# Replacements in a minibinder against vanillate O-demethylase oxidoreductase

The target is vanillate O-demethylase oxidoreductase from Mycobacteriales.

Target sequence: MITSPRSSRRPSPSPRQMVESFEIELRRSGRVVTVPSDRTALSAVRDVLPTAEFDCLRGECGACVAKVLEGIPDHRDTVLSERARQAGKRIILCVSRSATPRLVLDL

Starting binder: DPNDIFLFDTVIDIEDAREEGKGEADIRAILQRGARHLDRFLEGKPREVRRAFRRIFERIDPSPRVLRRLRRELRRHGQSRYVAFVDHLAIAVQ

All structures and binding outcomes here are computed predictions, not measurements.

Mutant 1. What is the verdict on changing the binder's Glu15 to Asp? Prediction: Neutral, with binding expected to stay about the same. In helix 1, Glu15 forms a salt bridge with target Arg90. The shorter Asp keeps the negative charge and pairs with both Arg90 and Lys67 of the target, but the extra partner brings no clear benefit. Either acid seems to suit this basic patch, and the starting design remains the running best.

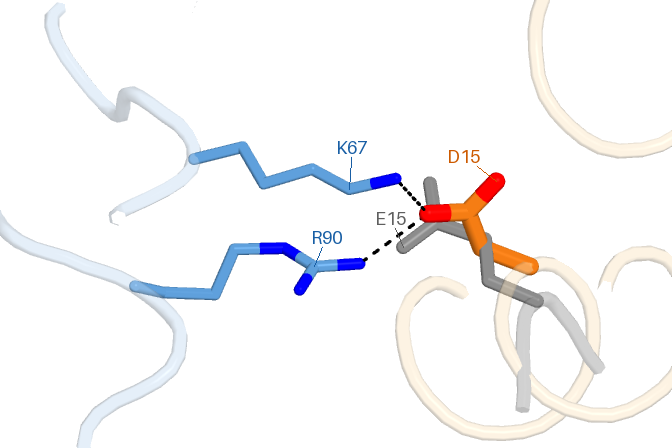
Binder Glu15 to Asp beside target Lys67 and Arg90, with the old side chain in gray, the new one in orange and target residues in blue. In every panel, a dashed line is a polar contact in that particular model; the description keeps to bonds found in a majority of the models.

Mutant 2. Does the binder lose affinity for the target on changing Asp9 to Ala? Prediction: Yes, a large loss is expected. Asp9, in helix 1, makes a hydrogen bond to target Ser81 and a salt bridge with target Arg83. A methyl group can do neither, and the mutant cannot be placed reliably on the target, which suggests that these bonds anchor the helix. Asp9 stays.

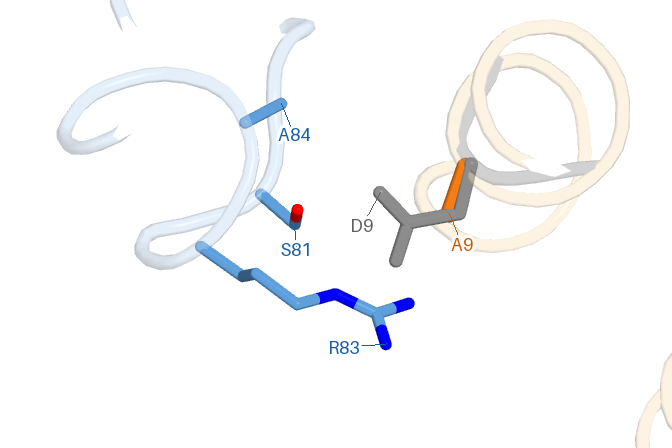
Binder Asp9 to Ala, laid onto the running best's pose, with target Ser81, Arg83 and Ala84.

Mutant 3. Imagine a binder that differs from the running best only by Asp9 to Gln. How would its affinity compare? Prediction: Much lower computed affinity. Gln can form hydrogen bonds, but it is longer than Asp and uncharged, and the modelled binding arrangement becomes uncertain. Polarity alone is apparently not enough for target Ser81 and Arg83, so the replacement is dropped.

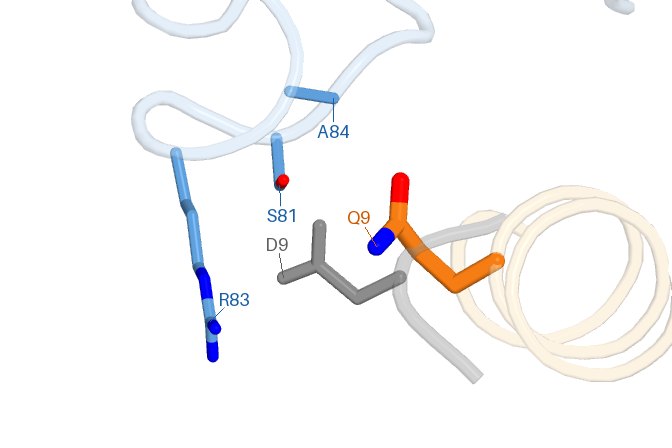
Binder Asp9 to Gln, with target Ser81, Arg83 and Ala84.

Mutant 4. Say the binder carries Ile60 to Gly. Gain, loss, or no real change in binding? Prediction: No real change. Neither residue makes a lasting contact with the target from this loop position. Elsewhere, binder His88 gains contact with target Ala66 and a hydrogen bond to target Arg90, while binder Phe8 and Ile12 lose their contacts with target Val79 and Arg90, respectively. These changes may offset one another. Ile60 is retained.

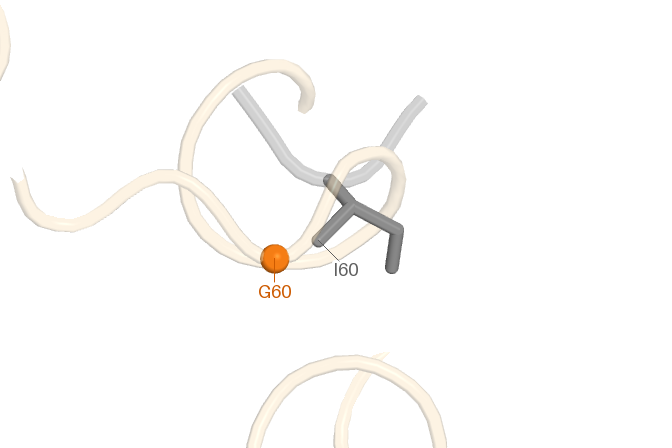
Binder Ile60 to Gly, with no target residue near enough to be shown.

Mutant 5. What binding outcome is expected for Asp1 to Pro, relative to the running best? Prediction: Likely improved. The binder's first residue lies in a loop and has no persistent target contact as either Asp or Pro. The replacement removes a negative charge and restricts the backbone, but the contacts do not explain the gain. Pro1 is carried forward.

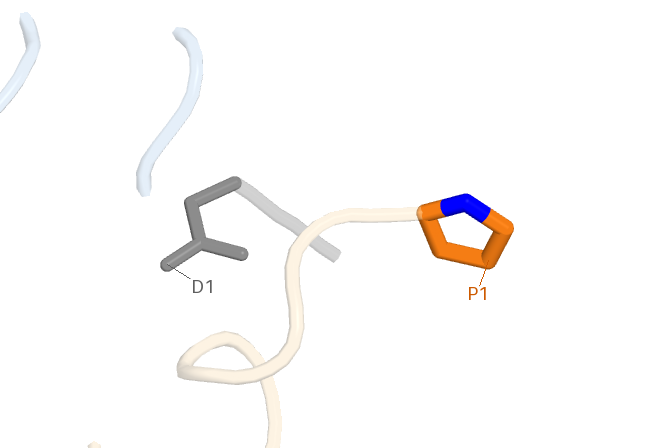
Binder Asp1 to Pro, with the earlier binder laid onto the new pose and no target residue within range.

Mutant 6. Does the Glu19 to Lys mutant bind more tightly than the running best? Prediction: No; modelled binding is far weaker. Glu19, in helix 1, pairs with target Lys67, whereas Lys19 loses that salt bridge and sits near another positive charge, target Lys89. The binder also shifts: its Phe8 trades target Gly62 and Val79 for Val65 and Leu80, and its Ile12 moves from target Arg90 to target Ala84. Turning attraction into repulsion probably drives the loss. Glu19 stays.

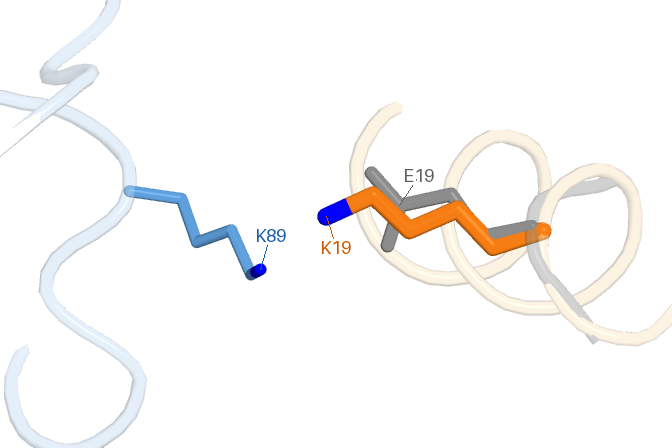
Binder Glu19 to Lys near target Lys89, with the earlier binder laid onto the new pose.

Mutant 7. What is the verdict on the binder replacement Ile5 to Ala? Prediction: Favourable, with binding expected to improve. Both side chains rest against target Ser81 from helix 1, so no new partner at this position accounts for the gain. One possibility is that Ala, which lacks the branched beta carbon of Ile, sits more comfortably in the helix. Ala5 joins Pro1 in the running best.

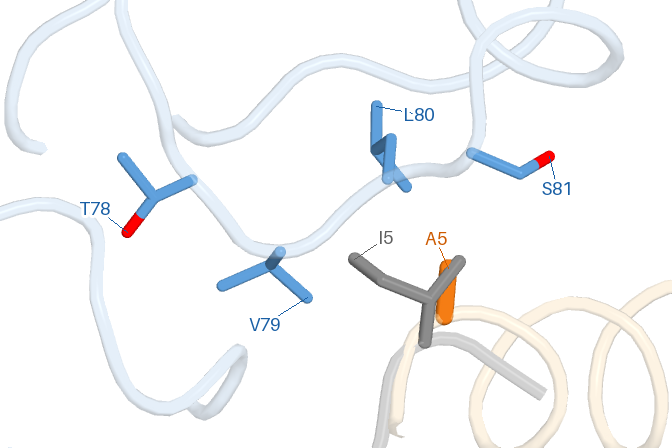
Binder Ile5 to Ala, with target Thr78, Val79, Leu80 and Ser81.

Mutant 8. Does the His88 to Gln mutant lose affinity for the target? Prediction: Yes, computed affinity falls. His88, in helix 5, hydrogen bonds to the backbone of target Ala63 and lies against target Val65. Gln instead touches and hydrogen bonds to target Arg90, and the binder moves. Its Phe8 leaves target Gly62 and Val79 for Val65, its Asp9 and Ile12 gain packing against target Arg83 and Ala84, respectively, and its Asp16 loses a salt bridge with target Arg90. The new contacts seem a poor exchange, and His88 is kept.

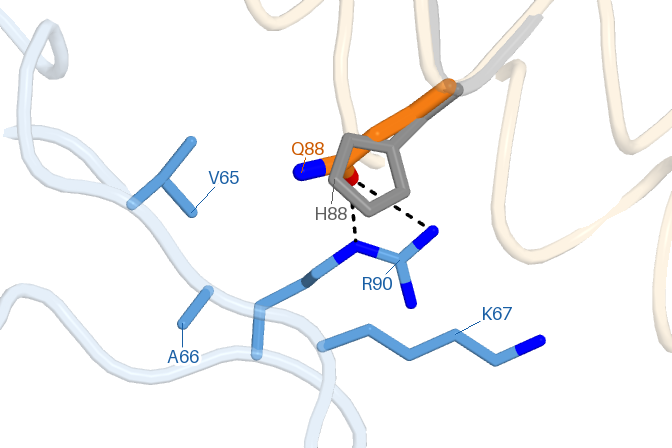
Binder His88 to Gln with target Val65, Ala66, Lys67 and Arg90, the earlier binder laid onto the new pose.

Mutant 9. Imagine the running best with Ile91 to Arg as its only change. How would its affinity compare? Prediction: Higher computed affinity. Ile91, in helix 5, has no consistent partner on the target. The long, positively charged Arg reaches target Glu53 and forms a salt bridge, the likely source of the gain. The running best now carries Pro1, Ala5 and Arg91.

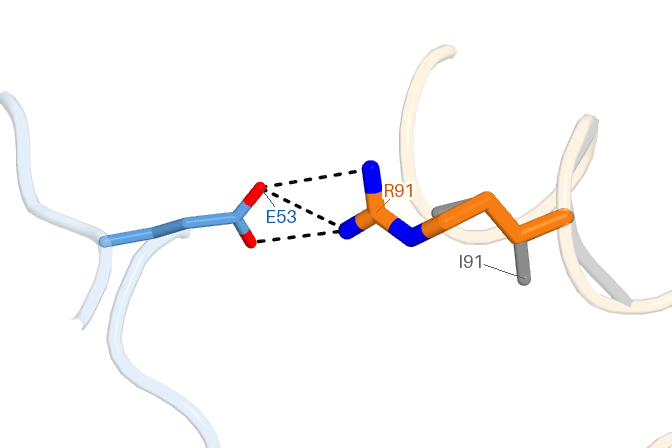
Binder Ile91 to Arg, with target Glu53.

Mutant 10. Say Arg81 to Leu is introduced into the binder. Gain, loss, or no real change in binding? Prediction: No real change. Arg81, in helix 5, only grazes target Glu60 and Cys61, while Leu settles against both. The closer hydrophobic packing brings no evident advantage, suggesting that this position contributes little with either side chain. Arg81 remains.

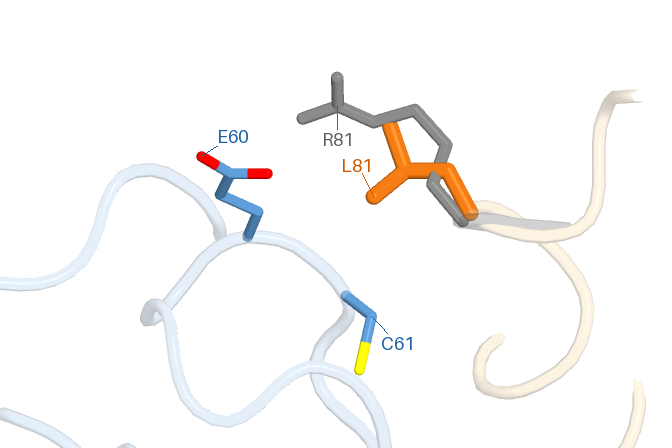
Binder Arg81 to Leu, with target Glu60 and Cys61.

Mutant 11. What binding outcome is expected for Ala5 to Leu, relative to the running best? Prediction: Likely comparable. Leu keeps the contact with target Ser81 and adds one with target Val79. Since Leu is as large as Ile, the earlier gain from Ala is unlikely to reflect size alone. Ala and Leu both favour helices and lack beta branching, which could explain both results. Ala5 stays.

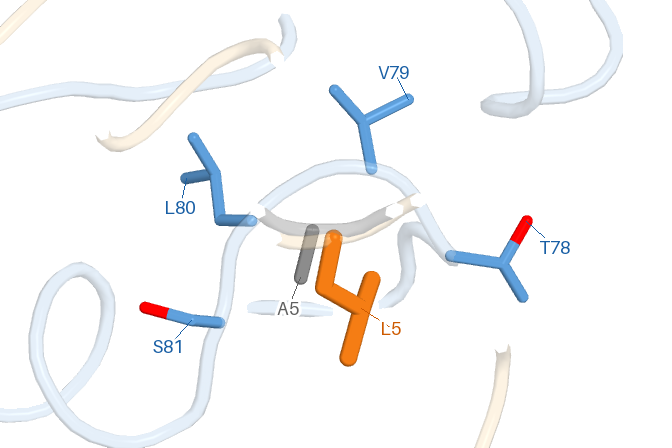
Binder Ala5 to Leu, with target Thr78, Val79, Leu80 and Ser81.

Mutant 12. With its own Ala84 to Ile, does the binder hold the target more tightly than the running best does? Prediction: No; modelled binding is much weaker. Binder Ala84, in helix 5, fits against target Cys61 and Ala63. Ile touches these and target Gly62 too, but binder His88 loses both its hydrogen bond to target Ala63 and its packing with target Val65. The added bulk probably disturbs the fit of His88, one helical turn away. Ala is retained.

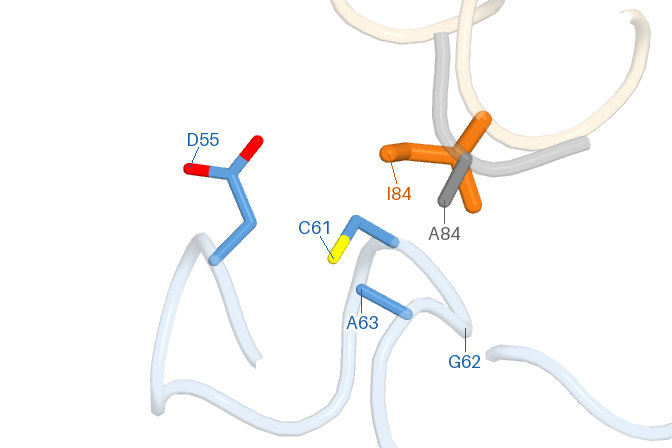
Binder Ala84 to Ile, with target Asp55, Cys61, Gly62 and Ala63.

Mutant 13. What is the verdict on changing the binder's Asp9 to Leu? Prediction: Strongly unfavourable, with far weaker binding expected. Leu resembles Asp in shape but offers no hydrogen bond to target Ser81 and no charge for target Arg83, and no dependable model of the complex emerges. Together with Ala and Gln, this points to a need for the carboxylate. Asp9 is kept.

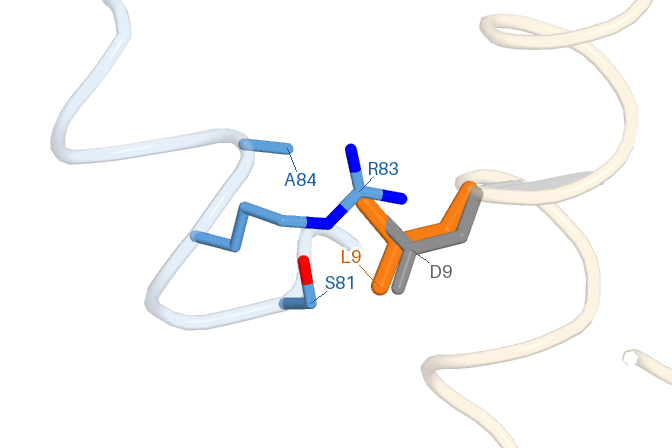
Binder Asp9 to Leu, laid onto the running best's pose, with target Ser81, Arg83 and Ala84.

Mutant 14. Does the His88 to Ala mutant lose affinity for the target? Prediction: Yes, affinity is expected to drop. Removing the ring takes away the hydrogen bond to the backbone of target Ala63 and the packing against target Val65. Ala finds no stable contact in their place, presumably because it is too short. The running best is unchanged.

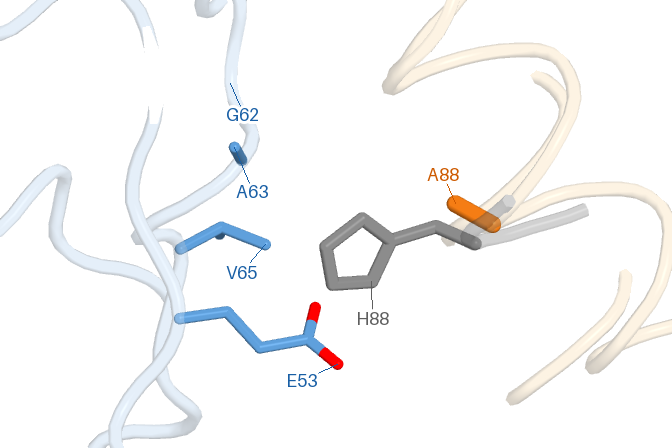
Binder His88 to Ala, with target Glu53, Gly62, Ala63 and Val65.

Mutant 15. Imagine a binder that differs from the running best only by Ala84 to Arg. How would its affinity compare? Prediction: Far lower computed affinity. Arg still touches target Cys61 and Ala63 and adds packing and a salt bridge with target Asp55. However, binder His88 switches its hydrogen bond from the backbone of target Ala63 to that of Gly62 and loses target Val65. As with Ile, a larger residue seems to cost more in fit than its new contacts repay. The binder keeps Ala84.

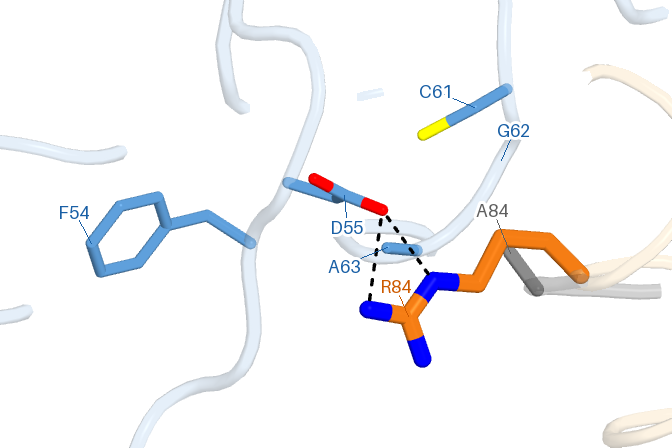
Binder Ala84 to Arg, with target Phe54, Asp55, Cys61, Gly62 and Ala63.

Mutant 16. Say the binder carries Asp13 to Pro. Gain, loss, or no real change in binding? Prediction: A large loss. Asp13, in helix 1, shares target Arg83 with binder Asp9. Pro makes no lasting target contact, and both salt bridges disappear. Pro also lacks the backbone hydrogen bond donor that a helix relies on, so distortion may add to the loss of charge, though this mutant cannot separate the two. Asp13 stays.

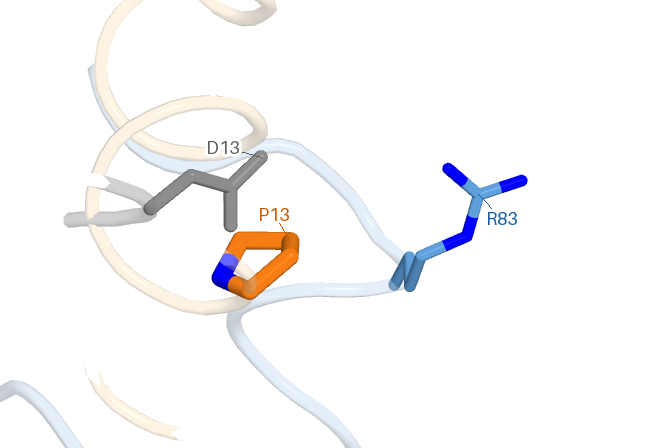
Binder Asp13 to Pro, with target Arg83.

Mutant 17. What binding outcome is expected for Phe85 to Leu, relative to the running best? Prediction: Likely impaired. Either residue only brushes target Cys61 from helix 5, yet with Leu the hydrogen bond from binder His88 moves from the backbone of target Ala63 to that of Gly62. The aromatic ring may act indirectly, helping to position the helix. Phe85 is retained.

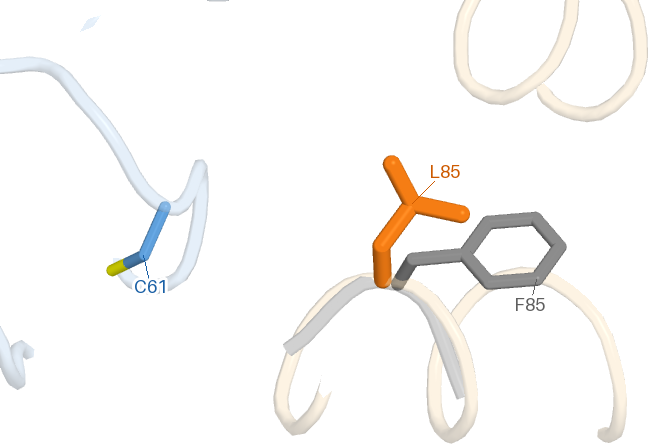
Binder Phe85 to Leu, with target Cys61.

Mutant 18. With Arg91 now in the binder, does the His88 to Gln mutant bind more tightly than the running best? Prediction: No; modelled binding is far weaker. Gln gives up the hydrogen bond to target Ala63 and merely skims target Glu53, Gly62, Ala63 and Val65. Unlike in mutant 8, it finds no substitute bond with target Arg90, which may explain the steeper loss. His88 stays.

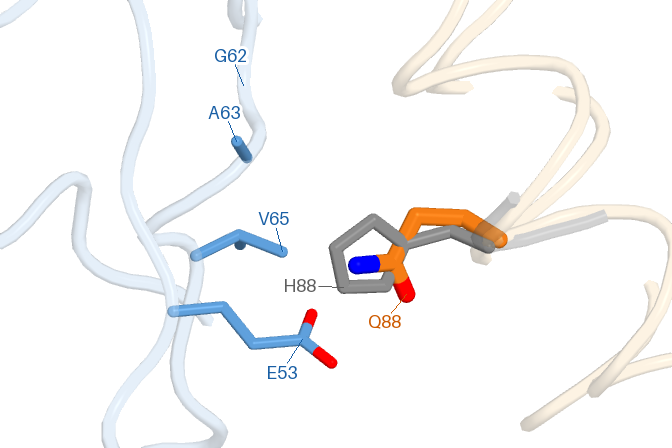
Binder His88 to Gln, with target Glu53, Gly62, Ala63 and Val65.

The best design overall combines Asp1 to Pro, Ile5 to Ala and Ile91 to Arg. It is predicted to bind far better than the start, and its interface is modelled with confidence.

Final binder: PPNDAFLFDTVIDIEDAREEGKGEADIRAILQRGARHLDRFLEGKPREVRRAFRRIFERIDPSPRVLRRLRRELRRHGQSRYVAFVDHLARAVQ

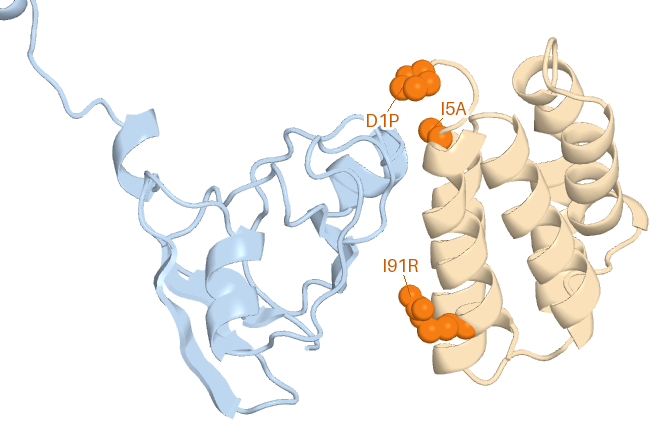
The final complex, with the target in pale blue, the binder in pale orange and the side chains that differ from the start as orange spheres.

Against this target, the predictions favour an acidic face on binder helix 1. Asp9 engages target Ser81 and Arg83, Asp13 shares that arginine, and Glu19 meets target Lys67, while either Glu or Asp at position 15 serves target Arg90. Binder Phe8 lies against target Gly62 and Val79, and binder Ile12 and Asp16 contact target Arg90, although no replacement tests these three. Position 5 does better with Ala than Ile, and about as well with Leu. Outside the interface, Pro is preferred to Asp at position 1 for reasons that remain unclear.

On binder helix 5, the predictions favour a small Ala at 84 against target Cys61 and Ala63, Phe at 85, His at 88 to engage target Val65 and the Ala63 backbone, and Arg at 91 to pair with target Glu53. They argue against removing the acid at 9, placing Pro at 13, reversing the charge at 19, exchanging His88 for Gln or Ala, and adding bulk at 84, even when that bulk makes new contacts.